A lone phenylalanine stood out from the hydrophobic N-terminal helix of the target, a DUF3300 domain-containing protein from Chitinophagaceae. The site ran from this helix, across a short stretch of mixed character, to a group of charged strand and loop residues. The binder was a 72-residue minibinder of two helices joined by a short loop.

Target sequence: MKKLMTLLIAATVFTVTANAQVSVSINIGTQPVWGPTGYDHVDYYYLPDADVYYYVPEKVYIYQNGNTWRRSSSLPARYKNIDLYQAHKVVINNVDKPYLNHAQYQKQYASFKGKHDQTPIRDSKEEKYFENRKHPQHSQWVKDHPDQGKGNNGKGNNGKGNNGNGKGNGRH

Starting binder sequence: SDFFFDFLFHFLLRLLIRAMKKQQQKQREKNKRYIKAMKKLGESKGLIRRAKAQFEAQDRLLEAAIKLAESQ

Predicted complex (target, then binder):
Amino acid sequence: MKKLMTLLIAATVFTVTANAQVSVSINIGTQPVWGPTGYDHVDYYYLPDADVYYYVPEKVYIYQNGNTWRRSSSLPARYKNIDLYQAHKVVINNVDKPYLNHAQYQKQYASFKGKHDQTPIRDSKEEKYFENRKHPQHSQWVKDHPDQGKGNNGKGNNGKGNNGNGKGNGRH
Amino acid sequence: SDFFFDFLFHFLLRLLIRAMKKQQQKQREKNKRYIKAMKKLGESKGLIRRAKAQFEAQDRLLEAAIKLAESQ
């Protein structure tokens, strides 16, 4: 009885912890401001216009260099003409290394090339996106949440600007 | 019969413990990369704090389960 219960408890904890995801608010806060609104969780973006992947948790671009996939915090100059804000993003979740199956994604989403049909997080007025430091409303959000702001190296030089749009600070 | 089932139980438990420890180390490395990326891009202090707290709580739960299994 006790041995079986111990095995069940340990196996249950193992299964639950192995499948755990970061909270919605943490993932939303790490999504890039050029990413589309409306996704509570993103692992990868695939961008059909560029044939590029972006891994949100590590904030890296993944792109082909000849026969290999490269990972970098920035895109090479050959991608300088890609507008990340306008380019369509395909959200890919719960798939390990989706770029290893690129031919499938490229074929499946080819019709989205040139589509500018998504609202980027940068342009959203929903407060859940304001924790991201690159969001235009972030400085006002920090005034409303002083213990959530930038790290200690940002001391004393918080913007004093009056952000009139900060009045809608409802939680959600 | 009891000796056979006791051996089988401890064999399966040792396999589970090995799997749990392997998953724990893998998750710790993944969590470290997550936090590193947040710090590199200057994410808010509150966001980083909440992510660390969640990762630590999950690690403590798995560690407790490992210790429970090892006590058998």

All structures and binding effects described here were computed rather than measured, and could be mistaken. Each round applied substitutions to the best binder so far, called the baseline, which was initially the starting design.

## Round 1: Q54E

The predicted binding outlook for Q54E was strongly negative. In the binder's second helix, Q54 had hydrogen-bonded to the backbone of target Q21 and S23 and rested against V22. The variant could not be placed reliably on the target. Glutamate lacks the amide that donates hydrogen bonds and adds a charge, either of which may have mattered. Q54 was kept.

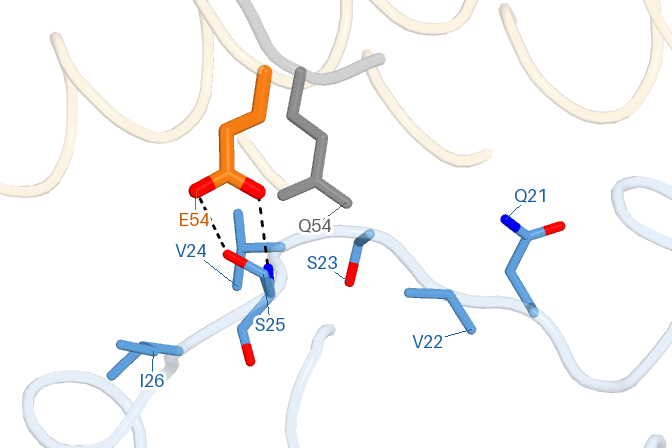
Q54E beside target Q21, V22, S23 and I26, with the old side chain in gray, the new one in orange and target residues in blue. Only one of the repeated predictions is pictured each time, with dashes for its possible hydrogen bonds; the text goes by what most predictions agree on, which may be fewer bonds.

## Round 2: Y34S and Q54E

The Y34S/Q54E variant looked like neither a better nor a worse predicted binder than the baseline, and was not adopted. In the first helix, Y34 had spanned target V22, I26, T30 and P57, whereas serine only hydrogen-bonded to the P57 backbone. E54 formed hydrogen bonds with target S23 and lay against I26. Glutamate was therefore tolerable in this setting, perhaps because the smaller residue at 34 let the interface adjust.

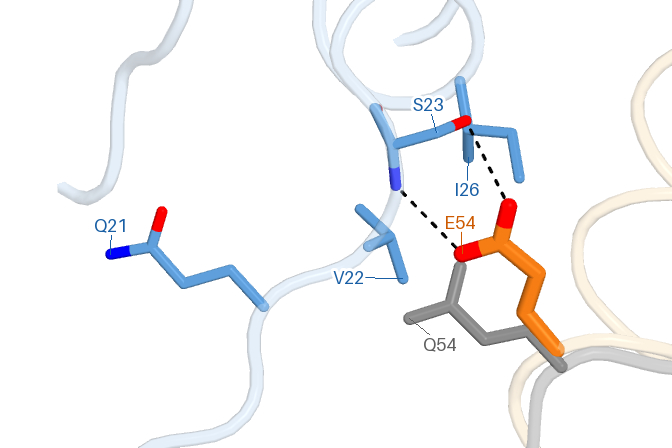
Q54E with target Q21, V22, S23 and I26.

## Round 3: S44W

In the model, S44W appeared to leave the binder far worse at binding the target. S44, in the connecting loop, had hydrogen-bonded to target E131, and no dependable complex emerged without it. Tryptophan removed the hydroxyl and probably demanded more room than this junction offered. Serine was retained.

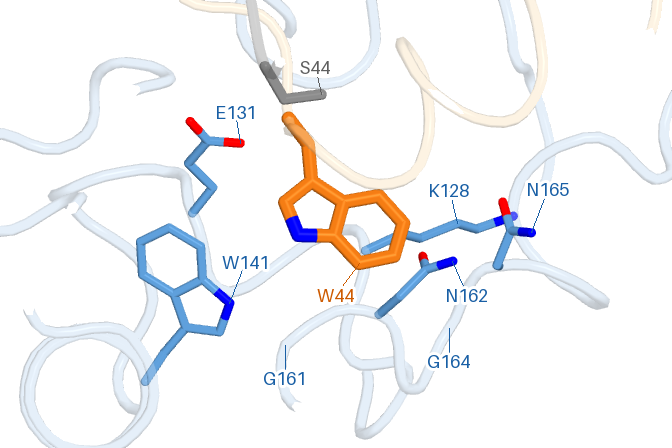
S44W with target residues including K128, E131 and W141.

## Round 4: L16H and E43S

With L16H and E43S, the binder was expected to bind much less avidly, and both were discarded. L16 in the first helix had covered target A10, A11 and F14, while E43 in the loop had formed a salt bridge with target K59. The variant's position was uncertain. A more polar side chain on a hydrophobic surface and a lost charge pair were both plausible causes.

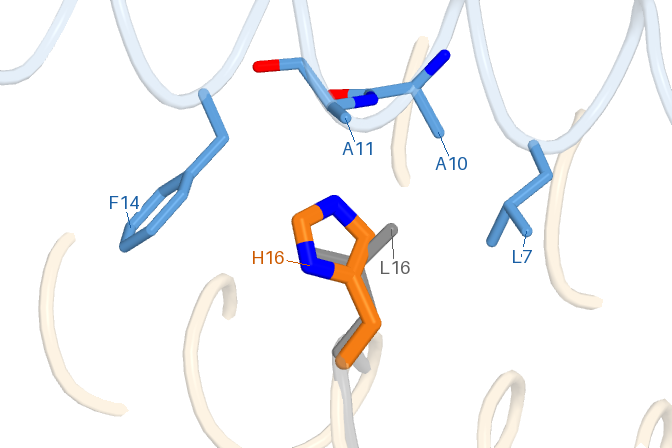
L16H, with the variant laid onto the earlier design's pose, beside target L7, A10, A11 and F14.

## Round 5: Y34Q

The computed binding outlook for Y34Q was positive, and it became the baseline. Glutamine kept only target P57 from the patch that tyrosine had covered. Elsewhere, binder L13 gained contact with target L7, L62 with F14, and Q58 hydrogen-bonded to the T17 backbone. Binder D6 lost its salt bridge to target K3, and L16 left A10 and A11. Any benefit seemed to come from this resettling along the target helix, since local contact had shrunk.

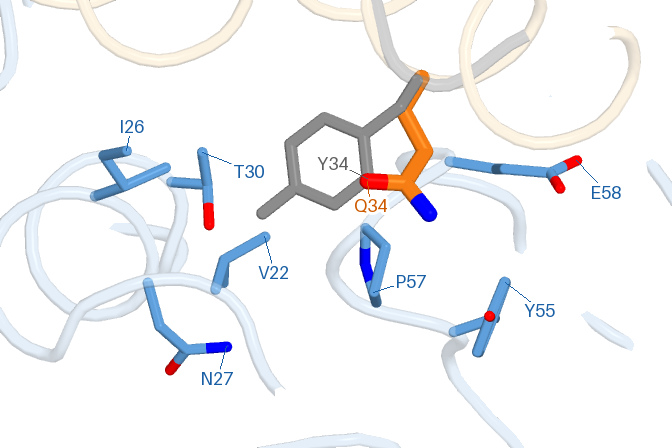
Y34Q with target V22, I26, T30 and P57 among the residues drawn.

## Round 6: A51M and A69H

The A51M/A69H variant was modelled as a worse binder than the baseline and was dropped. Both substitutions enlarged alanines in the second helix. A51 had sat against target I26, but methionine met N27 instead, and H69 pressed on target A10, which alanine had only grazed. The binder shifted, losing the hydrogen bonds from Q54 to target Q21 and from Q58 to T17. Added bulk at either position may have displaced the helix.

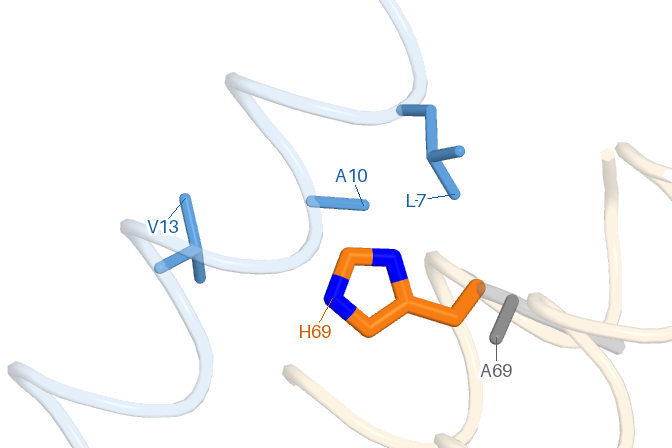
A69H with target L7, A10 and V13.

## Round 7: L41Q

In the model, L41Q left the binder about as good at binding as before. At the end of the first helix, glutamine preserved leucine's contact with target K59 and added a hydrogen bond to K134. A polar residue evidently fitted between these lysines, but the new bond brought no clear predicted gain, so L41 stayed.

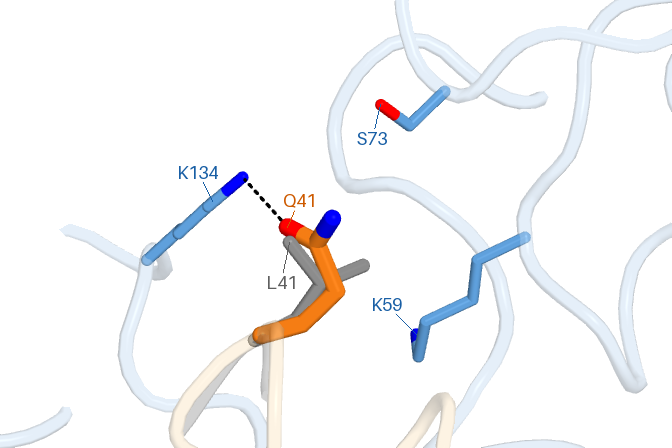
L41Q with target K59, S73 and K134.

## Round 8: G46A and L62N

With G46A and L62N, binding was predicted to be far less avid, and no reliable arrangement was found. Near the start of the second helix, G46 had only skimmed target E131 and Q148. Further along, L62 had lain against target F14, T17 and A18, a largely nonpolar surface that asparagine would suit poorly. Crowding from the added methyl at 46 could not be excluded, and neither substitution was kept.

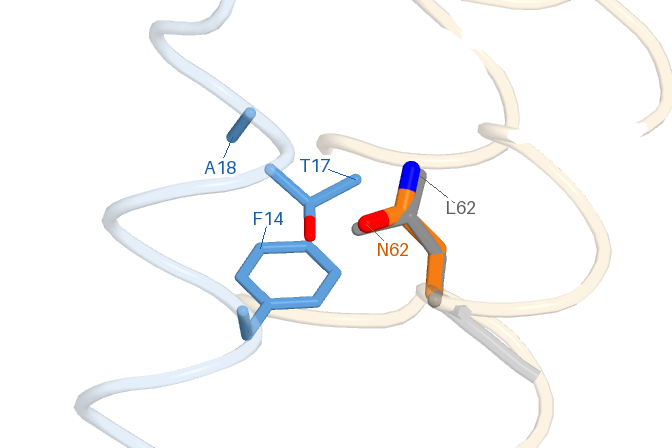
L62N with target F14, T17 and A18.

## Round 9: A37L and A69S

For A37L with A69S, the predicted outlook was negative, and the baseline stood. A37 in the first helix had fitted against target E58 and K59, but leucine reached only E58. Binder R33 lost its salt bridge to E58, and Q34 lost target P57. S69, like alanine, hardly met target L7 and A10. The losses clustered around position 37, suggesting, without proving, that leucine was too large there.

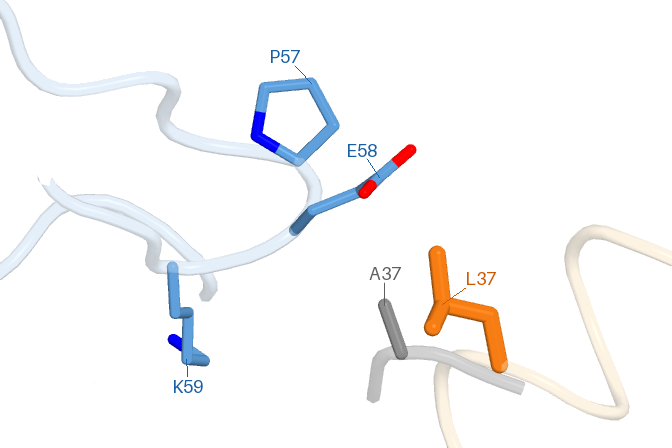
A37L with target P57, E58 and K59.

## Round 10: Q34Y and E43N

The Q34Y/E43N variant looked like a far worse binder in the prediction and was rejected. Binder Q34 had touched target P57 and E43 had paired with target K59, but the new complex was too uncertain to interpret. Tyrosine had been accommodated in the starting design, so loss of the negative charge at 43, as in round 4, was the likelier cause.

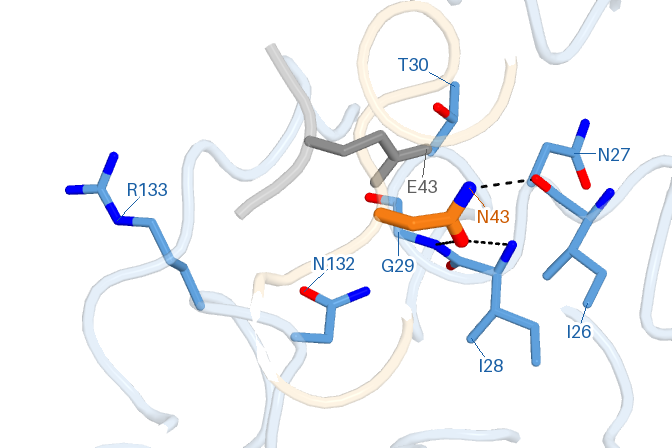
E43N with target residues including G29, T30, N132 and R133.

## Round 11: S44F and Q72E

In the model, S44F and Q72E together left the binder much poorer at binding, with no trustworthy placement. Phenylalanine could not reproduce the hydrogen bond from S44 to target E131, echoing round 3. Glutamate also added charge at the binder's C-terminus, where Q72 had rested on target T6 and L7. Their effects were not separated, and both were discarded.

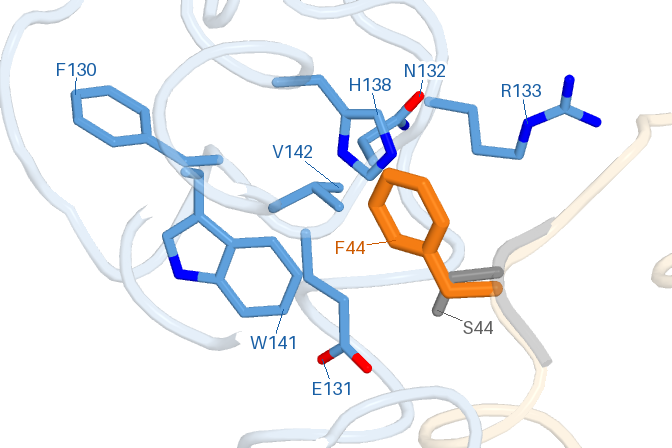
S44F, with the variant laid onto the earlier design's pose, near target F130, E131, R133 and W141.

## Round 12: R49W

With R49W, the binder was expected to bind far less avidly, and arginine was kept. R49 in the second helix had made only glancing contact with target Q148, yet the variant had no well-defined binding position. The contacts did not explain so large an effect.

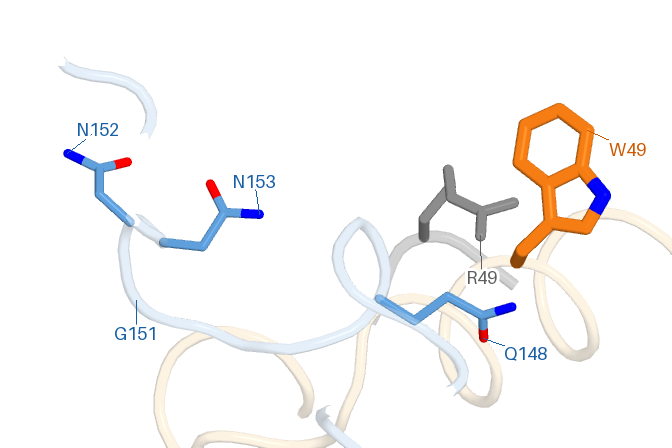
R49W with target Q148, G151, N152 and N153.

## Round 13: G42R and S44R

The computed outlook for G42R with S44R was strongly negative, and neither was carried forward. In the binder's loop, the G42 backbone had hydrogen-bonded to target R133 and S44 to E131. No credible complex remained. Although arginine could in principle pair with E131, the long, positive side chains may have crowded the loop or been repelled by R133. Losing glycine may also have strained the turn.

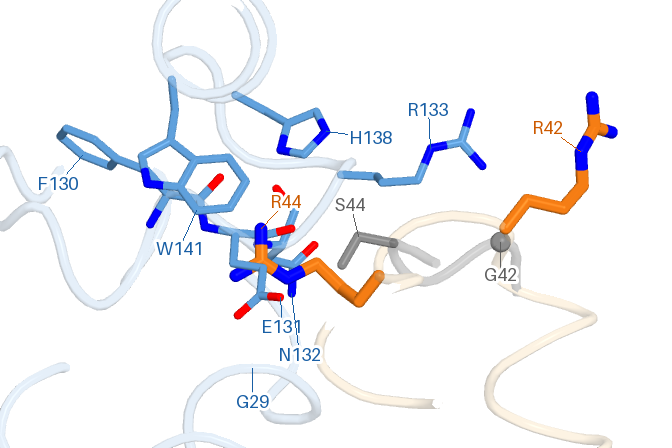
G42R and S44R, with the variant laid onto the earlier design's pose, near target E131, N132 and R133.

## Round 14: L41N and Q72T

The L41N/Q72T variant looked like a better predicted binder and became the baseline, with Q34 retained. N41 still contacted target K59, T72 still contacted target T6 and L7, and binder A65 gained contact with target V13. Asparagine plausibly suited its charged surroundings, and threonine's methyl group the nonpolar L7. The contacts changed too little to explain the gain or assign it to either substitution.

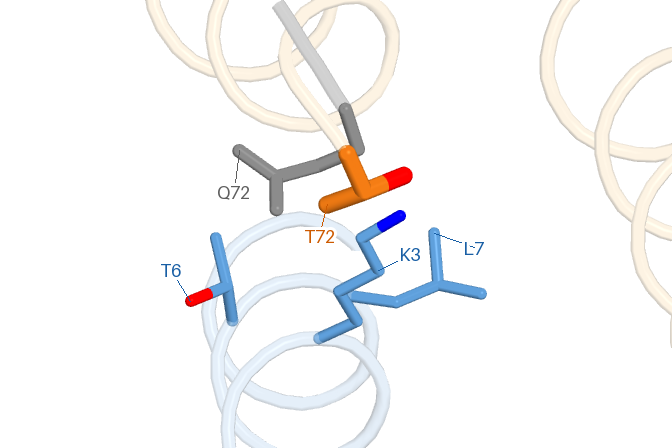
Q72T with target K3, T6 and L7.

## Round 15: K45P and L68M

In the model, K45P and L68M left binding essentially unchanged, and they were not adopted. At the start of the second helix, where proline is often tolerated, P45 lay against target G149 and K150, whereas lysine had only brushed G149. Near the other end, M68 kept leucine's contacts with target T6 and A10 and added I9. The extra contact gave no net predicted benefit.

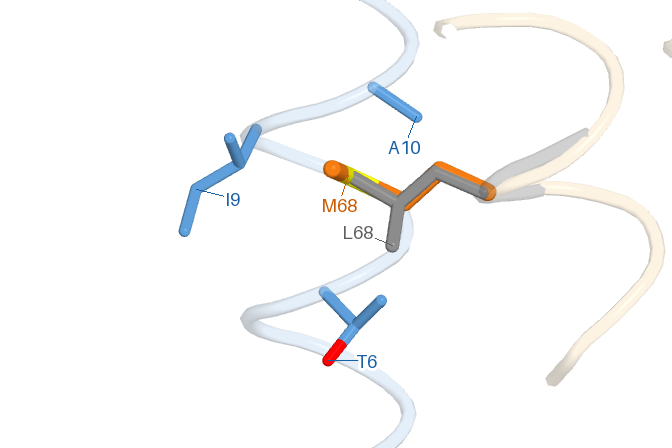
L68M with target T6, I9 and A10.

## Round 16: Q34Y and L62Y

With Q34Y and L62Y, the binder was predicted to bind less avidly, so the baseline stood. Y34 regained target V22, I26 and T30 alongside P57, and Y62 met the same target F14, T17 and A18 as leucine. However, binder I66 lost target F14, L16 lost L7, and Q58 lost its hydrogen bond to T17. The larger ring at 62 may have disturbed its neighbours, though it was not tested alone.

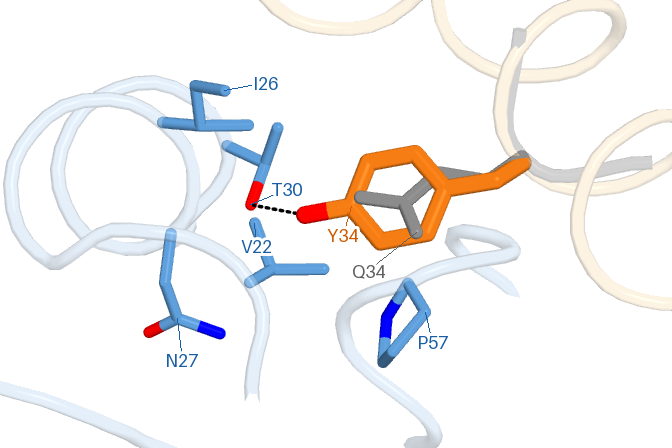
Q34Y with target V22, I26, N27, T30 and P57.

## Round 17: L13G and Q34Y

The predicted outlook for L13G with Q34Y was positive, and both entered the baseline. Y34 again extended from target P57 across V22, I26 and T30. In the first helix, glycine gave up most of L13's contact with target L7, while binder F9 gained target L4 and T72 gained K3. Removing leucine may have let the helices settle differently while tyrosine covered its patch, but neither substitution could be credited alone.

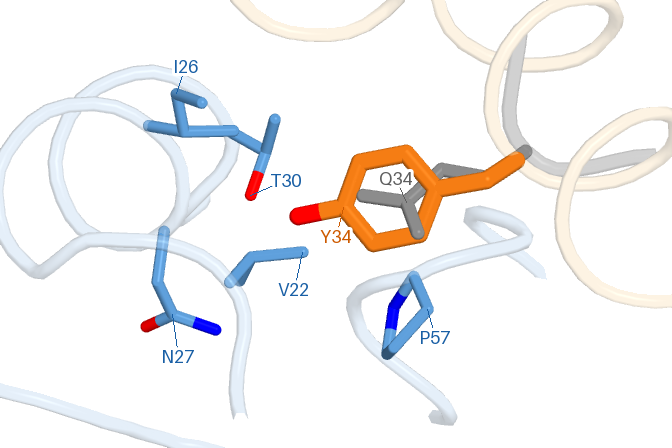
Q34Y beside target V22, I26, N27, T30 and P57.

## Round 18: K30M and Y34L

The K30M/Y34L variant was modelled as a far worse binder and was discarded. In the first helix, M30 was as marginal to target Y55 as lysine had been. L34 contacted target P57 and E58 but abandoned V22, I26 and T30, and binder A37 lost target K59. Reduced coverage may have contributed, but could hardly be the whole explanation, because glutamine and serine had also left that patch without a predicted penalty.

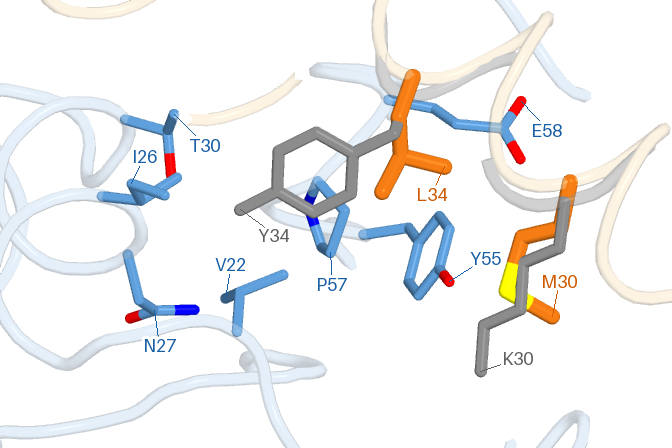
Y34L and K30M with target residues including V22, I26, T30, Y55, P57 and E58.

## The final design

The best design overall came from round 17. It differed from the start by L13G, L41N and Q72T, with position 34 back to tyrosine. It was predicted to bind far better than the starting design, and its interface was modelled with confidence.

Final binder sequence: SDFFFDFLFHFLGRLLIRAMKKQQQKQREKNKRYIKAMKKNGESKGLIRRAKAQFEAQDRLLEAAIKLAEST

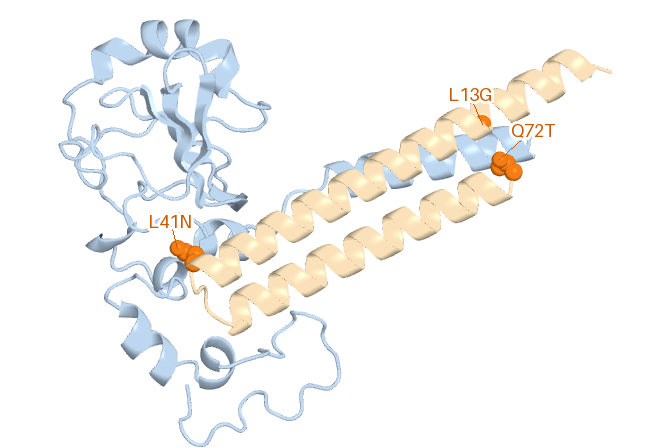
The whole final complex, with the target in pale blue, the binder in pale orange and the side chains that differ from the start as orange spheres.

## What the predictions favored

Along the target's N-terminal helix, the predictions favored mostly nonpolar coverage. Binder M20, L62, A65 and I66 gathered around target F14, while F9, L16 and T72 met L7, and Q58 hydrogen-bonded to the T17 backbone. Variants with histidine at 16, or asparagine or tyrosine at 62, fared worse, although each carried a second substitution.

In the middle of the site, the preferred design had an amide at binder 54 for the target's Q21 and S23 backbone, and alanines at 37 and 51 against target E58 and I26. Position 34 depended on context: glutamine surpassed tyrosine early, but tyrosine belonged to the best combination.

At the charged end, the predictions favored complementary charges and a compact loop. Binder R33 paired with target E58, E43 with K59, and R50 with E131. G42 and S44 hydrogen-bonded to target R133 and E131, and in the final model N41 did so to K134. The clearest things to avoid were bulk at 44, tryptophan at 49 and glutamate at 54 on its own, with loss of the acid at 43 a likely further liability.